# Nanobody mutations against an HTH cro/C1-type domain-containing protein

The starting design is a 118-residue nanobody that rests its three CDRs and two framework residues against helices and adjoining loops of the target, an HTH cro/C1-type domain-containing protein.

Target sequence: MSERLANSLKDERARLNLTQADLATLVGVSRKTINTVENEVFVPSALLALKLAAALGKPVEAVFRVEYG

Starting nanobody: QVQLVESGGGLVQPGGSLRLSCAASGFTVSSNLMTWVRQAPGKGPEWIAVIFPSGKTSRTDSTKGRFTISRDNAKNTLYLQMTSLKPEDTALYYCAKGSILALSREYRGPGTQVTVSS

This is the structural model for those sequences.
């Protein structure tokens, strides 16, 4: 059974009128990093996940979820 | 060299309004991401609003519609217009060059106290 870290980054940043580049600037990473996390190519560290959630004004569990299969 | 000095805080009744100012020197406000951050006693810092070099702004959900970030590039000054103030808005408000989430804390002002109480 495969697991993945699903996220709501696209919807949440759109709610705040933020591009991937804008969100990257807010958390201090590259735009590519945001893109790869959003598209589930890269699994972020706990630190990055917490910073992304804080930037979006949400608890981390509202932005990221473990999904199976 | 980089200096930020906030002003405009004070005691205000619930429902009141305040405009905070942040005078910047040593850098150009319009060329940088600028943020307003608040911190209540015993709590962590909370970003409230940002303005990007393009002039685009964004703000946290809890302040949407009540707090507005702006800047005056000729005066190299950042503003936060606060309306419909609530006791929950009581905090130290400070401006920053950049974002506190990027772990660059060296470019912030000492802050101005806002107290919302009857």

Numbering is sequential along each chain, not by an antibody scheme. In CDR2, Phe52 lies against target Leu18 and Asp22, Lys56 forms a salt bridge with that aspartate, and Lys56 and Ser58 hydrogen-bond to the target backbone at Asn17 and Leu16, respectively. In CDR3, Ser99 bonds to the backbone of target Leu26, while Leu101 joins framework Trp47 at target Ala54 and Ala55. Leu33 of CDR1 touches target Thr25, and framework Asp61 pairs with target Arg15.

All structures and outcomes here come from computation, not from measurement. Each mutant is made from the best nanobody so far, called the template, and compared with it.

Mutant 1. The short version for Lys56 to Ser with Leu101 to Asp: worse predicted binding. No reliable pose emerges, so the new contacts are unknown. Losing the salt bridge to target Asp22 could hurt, as could placing a charge beside target Ala54 and Ala55.

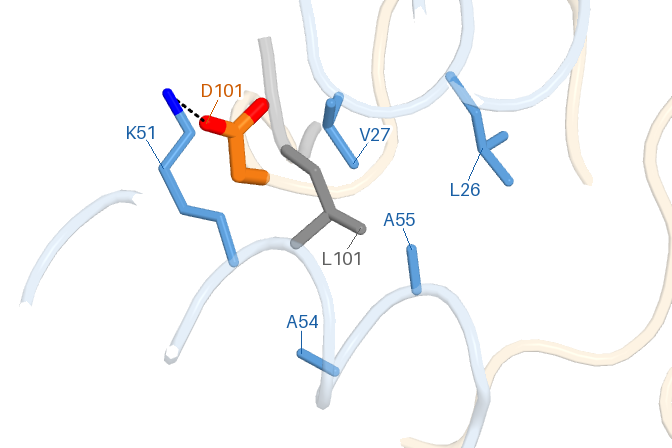
Leu101 to Asp near target Lys51, Ala54 and Ala55, with the old side chain gray, the new one orange and target residues blue. These views use one predicted model apiece and draw its polar contacts as dashes; the text follows the consensus of the predictions, so the two can differ.

Mutant 2. The Leu103 to Ser mutant is expected to bind more tightly, and it becomes the template. This CDR3 leucine only grazes target Lys51, and serine makes no consistent contact in this model. The contacts leave the gain unexplained, though a small polar residue may suit a spot with so little to pack against.

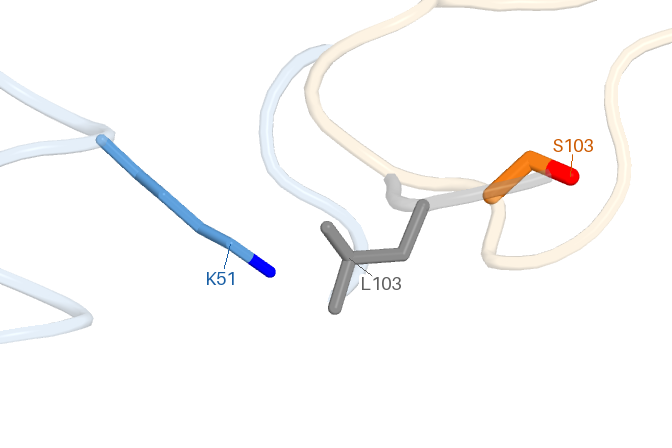
Leu103 to Ser beside target Lys51.

Mutant 3. Set against the template, Val50 to Phe with Ser58 to Thr is predicted to bind better, and both CDR2 mutations are carried forward. Phe50 meets target Leu26 as valine does, and binder Leu33 and Phe52 now reach that leucine too. Thr58 retains serine's contacts with target Leu18 and the Leu16 backbone. A fuller hydrophobic enclosure of Leu26 is a plausible cause, but neither mutation is tested alone.

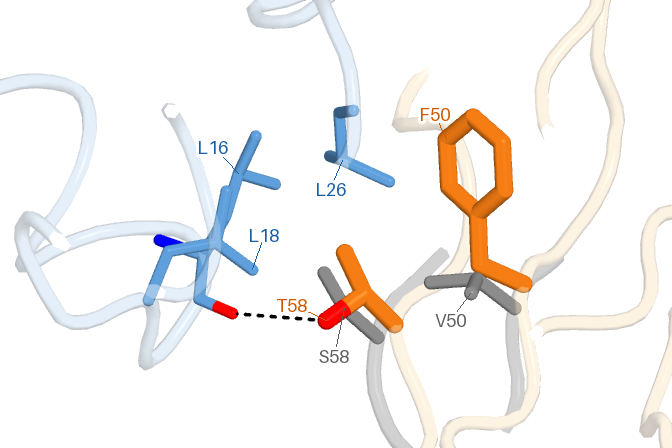
Ser58 to Thr and Val50 to Phe with target Leu16, Leu18 and Leu26.

Mutant 4. Our read on Phe50 to Val with Ala102 to Leu: a large loss in predicted affinity. Val50 still touches target Leu26, with a smaller side chain. In CDR3, Ala102 skims target Thr25 through Gly28 and Lys51, whereas leucine finds no lasting partner. Either mutation could be responsible.

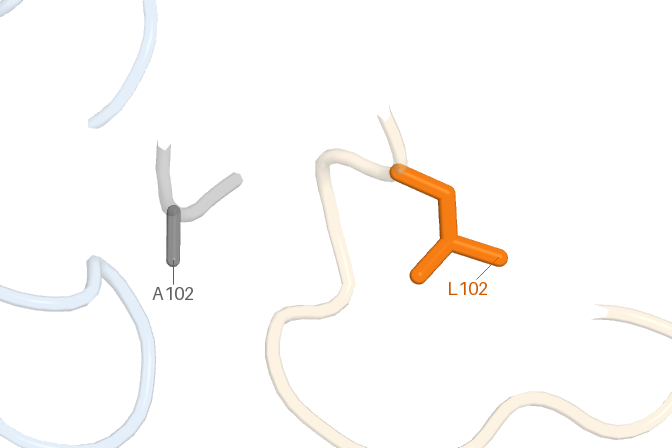
Ala102 to Leu, with the old binder overlaid on the new pose and no target residue near enough to draw.

Mutant 5. In short, Leu101 to Asn leaves predicted binding about the same, and the template stands. Asparagine still lies against target Ala54 and Ala55, although the template's backbone hydrogen bond from this position to target Lys51 disappears. The site apparently tolerates a neutral polar side chain of similar size.

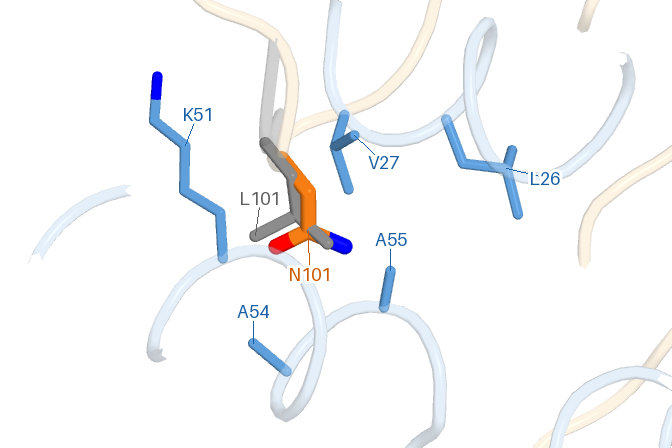
Leu101 to Asn near target Lys51, Ala54 and Ala55.

Mutant 6. The Ala102 to Tyr mutant is expected to bind less tightly than the template. Tyrosine replaces alanine's glancing contacts with a hydrogen bond to the target Thr25 backbone and packing along Leu26, Val27 and Gly28. Binder Trp47 also reaches target Leu16. These added contacts do not explain the loss; fitting the ring may strain CDR3.

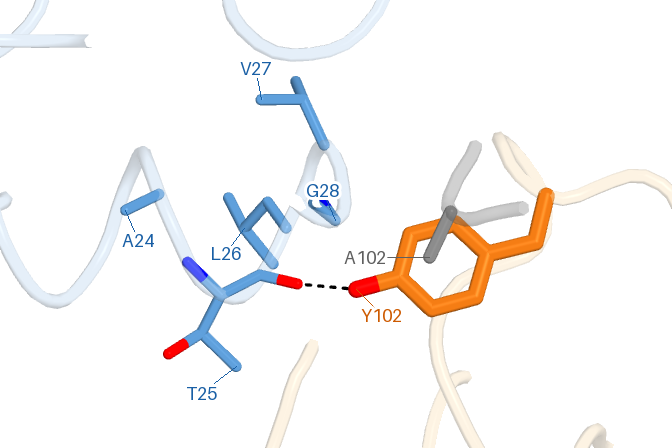
Ala102 to Tyr alongside target Ala24 through Gly28.

Mutant 7. Compared with the template, Phe52 to Leu has far weaker computed binding. The ring spans target Leu18, Asp22 and Leu26, while leucine meets only Asp22 and Thr25. Losing both target leucines suggests that the ring's reach and shape matter, and that hydrophobic character alone is not enough.

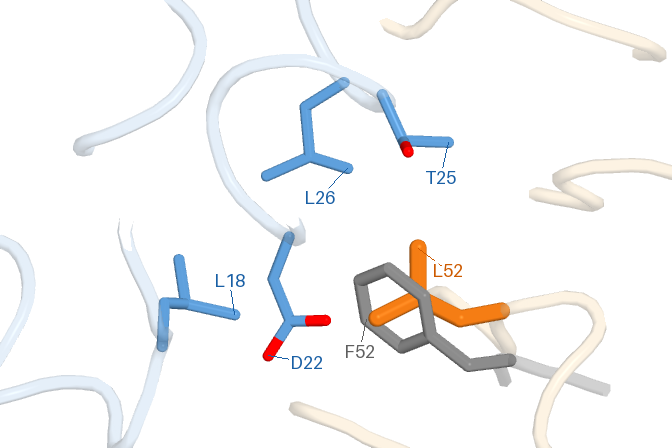
Phe52 to Leu with target Leu18, Asp22, Thr25 and Leu26.

Mutant 8. Our read on Phe50 to Tyr with Ser99 to Tyr: a predicted drop in affinity. Tyr50 stays on target Leu26 and bonds to the target Ala55 backbone, and binder Trp47 gains contacts. However, Tyr99 gives up serine's hydrogen bond and only brushes target Leu26 and Gly28, while binder Leu101 leaves target Ala54 and Ala55. The CDR3 losses may outweigh the gains.

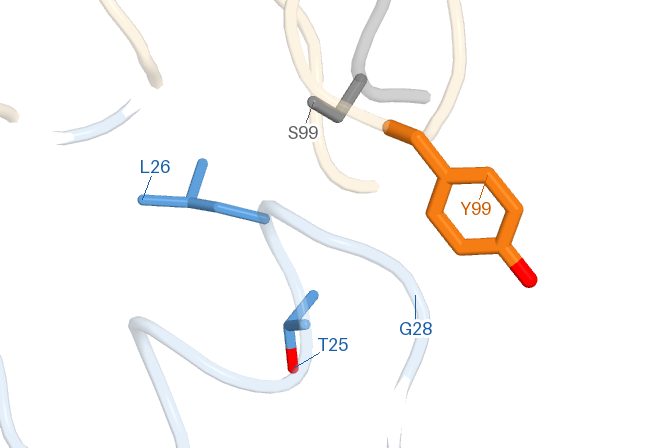
Ser99 to Tyr near target Thr25, Leu26 and Gly28.

Mutant 9. The short version for Phe50 to Val with Glu106 to Asp: weaker modelled binding. Neither acid at CDR3 position 106 holds a target contact. Val50 remains on target Leu26, but binder Leu33 no longer packs there. This hints at a looser enclosure, although Asp106 may contribute indirectly.

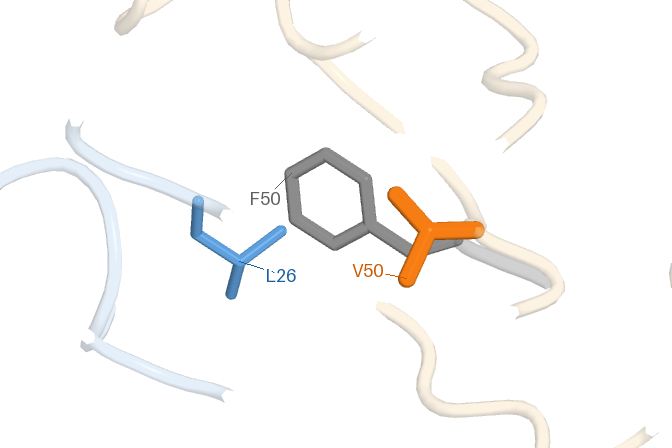
Phe50 to Val beside target Leu26.

Mutant 10. The mutant combining Arg59 to Gly and Ser103 to Ala is expected to bind less well than the template. Position 59 in CDR2 hardly reaches target Leu16 either way. In the current template Ser103 hydrogen-bonds to target Lys51, which alanine's side chain cannot do. That loss, or extra flexibility from glycine, could account for the result.

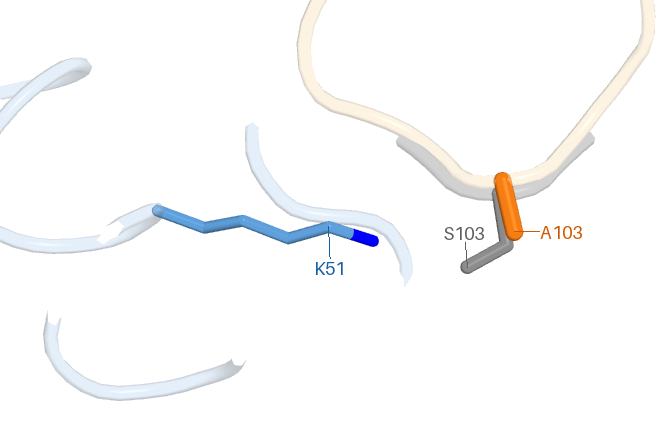
Ser103 to Ala beside target Lys51.

Mutant 11. Set against the template, Phe50 to Val with Ser99 to Leu is predicted to bind far worse. Val50 keeps contact with target Leu26, but Leu99 trades the backbone hydrogen bond there for packing against target Val27. Binder Leu101 loses target Ala55, and new contacts from binder Trp47 and Lys56 apparently do not compensate. The two mutations' effects cannot be separated here.

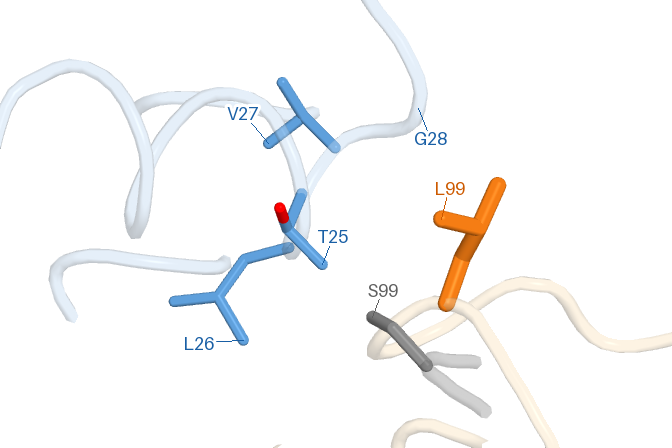
Ser99 to Leu alongside target Thr25 through Gly28.

Mutant 12. Our read on Phe52 to Tyr: a steep fall in computed affinity. The ring keeps target Leu18 and Asp22 but loses Leu26, and binder Thr58 loses its bond to the target Leu16 backbone. Making room for the added hydroxyl may shift CDR2 out of position.

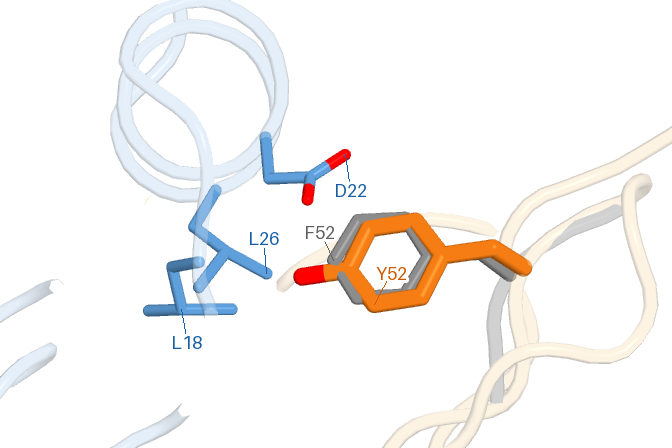
Phe52 to Tyr with target Leu18, Asp22 and Leu26.

Mutant 13. In brief, Arg59 to Gly with Ser99 to Phe gives much worse predicted binding. Position 59 stays marginal. Phe99 rests on target Leu26 and Ala55 without serine's hydrogen bond, and binder Leu101 comes off target Ala54 and Ala55, though binder Trp47 gains target Leu16. The ring may displace Leu101, but glycine could share the blame.

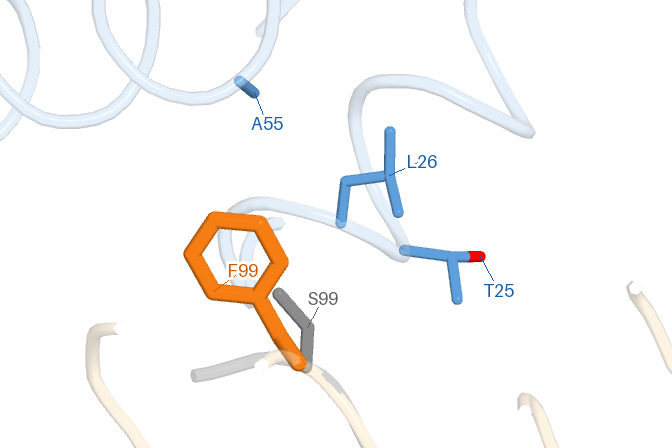
Ser99 to Phe near target Thr25, Leu26 and Ala55.

Mutant 14. The Ser99 to Asp mutant is expected to bind far less tightly than the template. Both the packing and the hydrogen bond at target Leu26 vanish, with no stable replacement. Serine's hydroxyl can donate a hydrogen bond to a backbone carbonyl and a charged carboxylate cannot, which may be why polarity alone does not suffice.

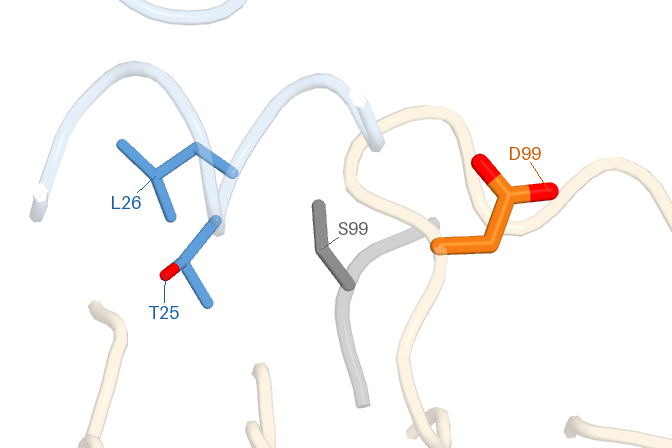
Ser99 to Asp near target Thr25 and Leu26.

Mutant 15. Compared with the template, Leu101 to Ile has stronger computed binding, and it is carried forward. Isoleucine keeps target Ala54 and Ala55 and adds packing against Val27 and Lys51, while the backbone hydrogen bond to Lys51 goes. Branching closer to the backbone seems to fit this largely nonpolar patch better without adding bulk.

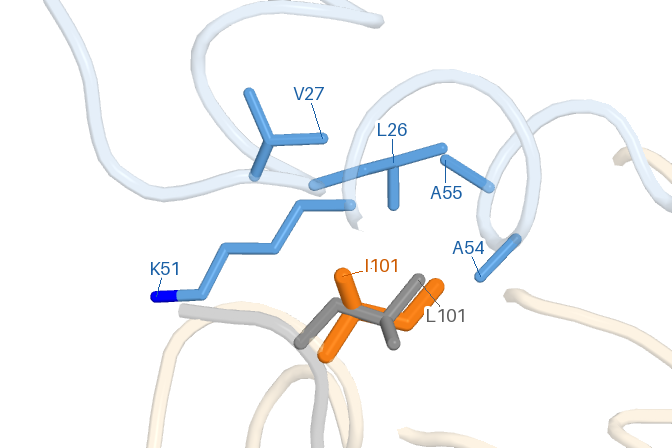
Leu101 to Ile with target Val27, Lys51, Ala54 and Ala55.

Mutant 16. Our read on Ala102 to Trp: a large predicted loss of affinity. In the new template, Ala102 touches target Val27 and shares a backbone-to-backbone hydrogen bond with target Leu26. Tryptophan contacts target Lys51 instead, and binder Ile101 also loses Val27. A small side chain probably lets the loop approach closely.

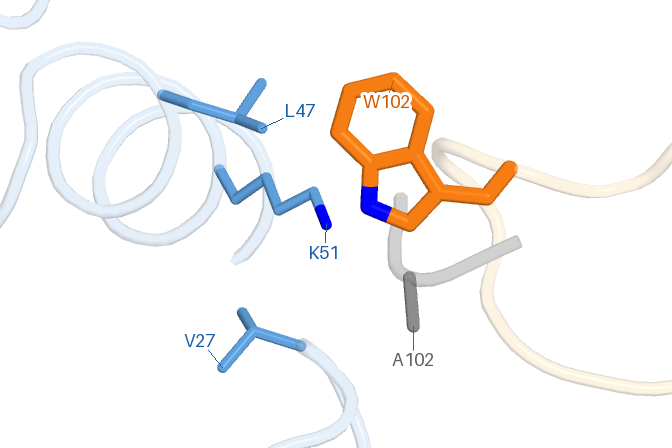
Ala102 to Trp near target Val27, Leu47 and Lys51, with the old binder overlaid on the new pose.

Mutant 17. The short version for Ile101 to Phe: much weaker modelled binding. Phenylalanine retains target Val27, Ala54 and Ala55 but loses Lys51. That modest change hardly explains so large a drop, and the rigid ring may simply be too bulky for the site.

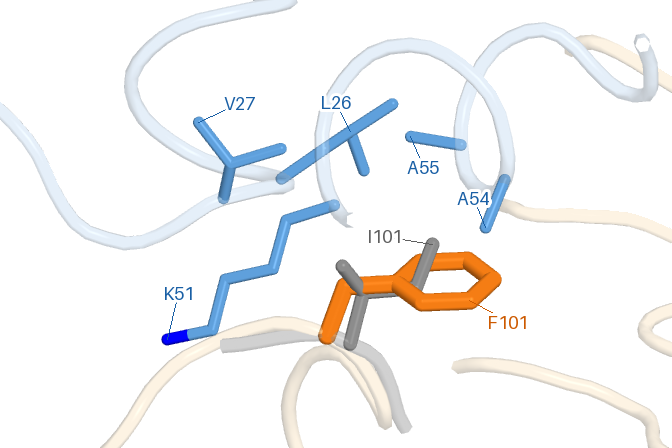
Ile101 to Phe with target Val27, Lys51, Ala54 and Ala55.

Mutant 18. Ser99 to Leu, now on its own, is expected to bind far less well than the template. Leucine leaves target Leu26 and its backbone for target Ala55. Binder Ile101 loses target Val27 and Ala55, and binder Thr58 exchanges its hydrogen bond to target Leu16 for simple packing. Serine thus appears to help seat both CDR3 and CDR2.

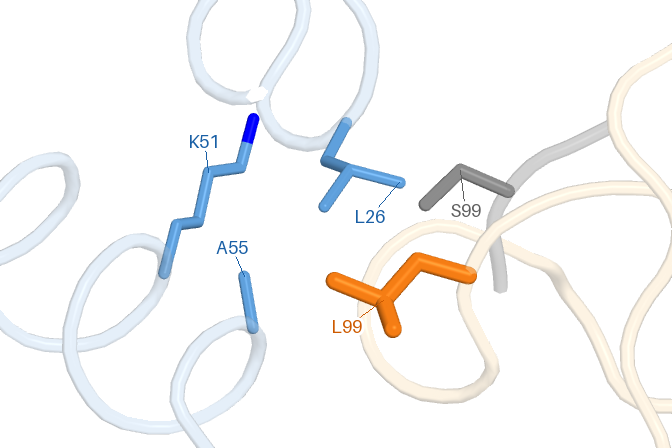
Ser99 to Leu near target Leu26, Lys51 and Ala55.

Mutant 19. Set against the template, Thr58 to Phe with Ile101 to Tyr is predicted to bind much more weakly. Phe58 keeps target Leu18 and reaches Leu26 but forfeits the bond to the Leu16 backbone. Tyr101 holds target Ala54 and Ala55 while losing Val27 and Lys51. Either ring could be the cause.

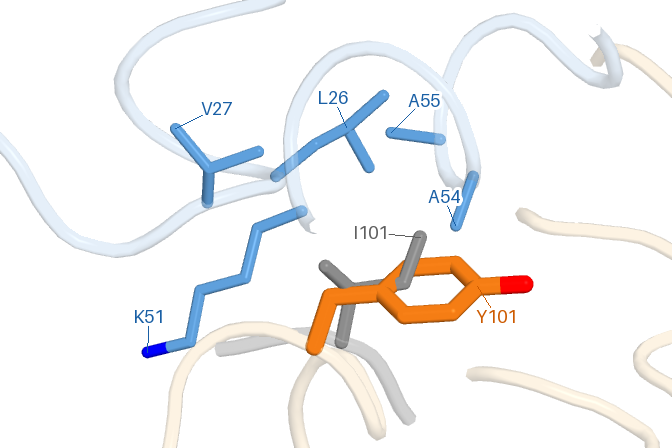
Ile101 to Tyr with target Val27, Lys51, Ala54 and Ala55.

The best design overall is mutant 15, which carries Val50 to Phe, Ser58 to Thr, Leu101 to Ile and Leu103 to Ser. It is predicted to bind far better than the starting design, and its interface is modelled with confidence.

Final nanobody: QVQLVESGGGLVQPGGSLRLSCAASGFTVSSNLMTWVRQAPGKGPEWIAFIFPSGKTTRTDSTKGRFTISRDNAKNTLYLQMTSLKPEDTALYYCAKGSIIASSREYRGPGTQVTVSS

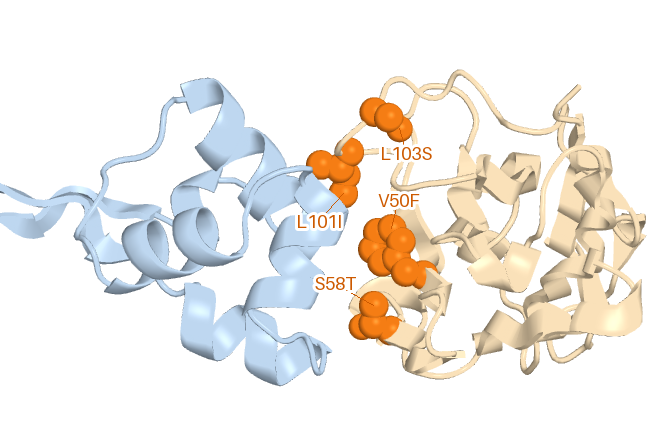
The whole final complex, with the target pale blue, the binder pale orange and side chains that differ from the start as orange spheres.

The predictions favor a binder that surrounds target Leu26 with nonpolar side chains, here Leu33, Phe50 and Phe52, and hydrogen-bonds to its backbone through small residues, Ser99 and Ala102. They prefer isoleucine at binder position 101, against target Val27, Lys51, Ala54 and Ala55, and serine over leucine at 103. Around this core, binder Trp47, Lys56 and Thr58 bond to the target backbone, and Lys56 and Asp61 pair with target Asp22 and Arg15, although none of these binder positions is tested alone.

The clearest things to avoid, each predicted to weaken binding by itself, are leucine or tyrosine at binder position 52, aspartate or leucine at 99, phenylalanine at 101, and tyrosine or tryptophan at 102. Returning to valine at 50 also looks unfavorable, though that evidence comes only from double mutants. Overall, the models favor phenylalanine rings in CDR2 beside target Leu26 and compact side chains where CDR3 meets the target.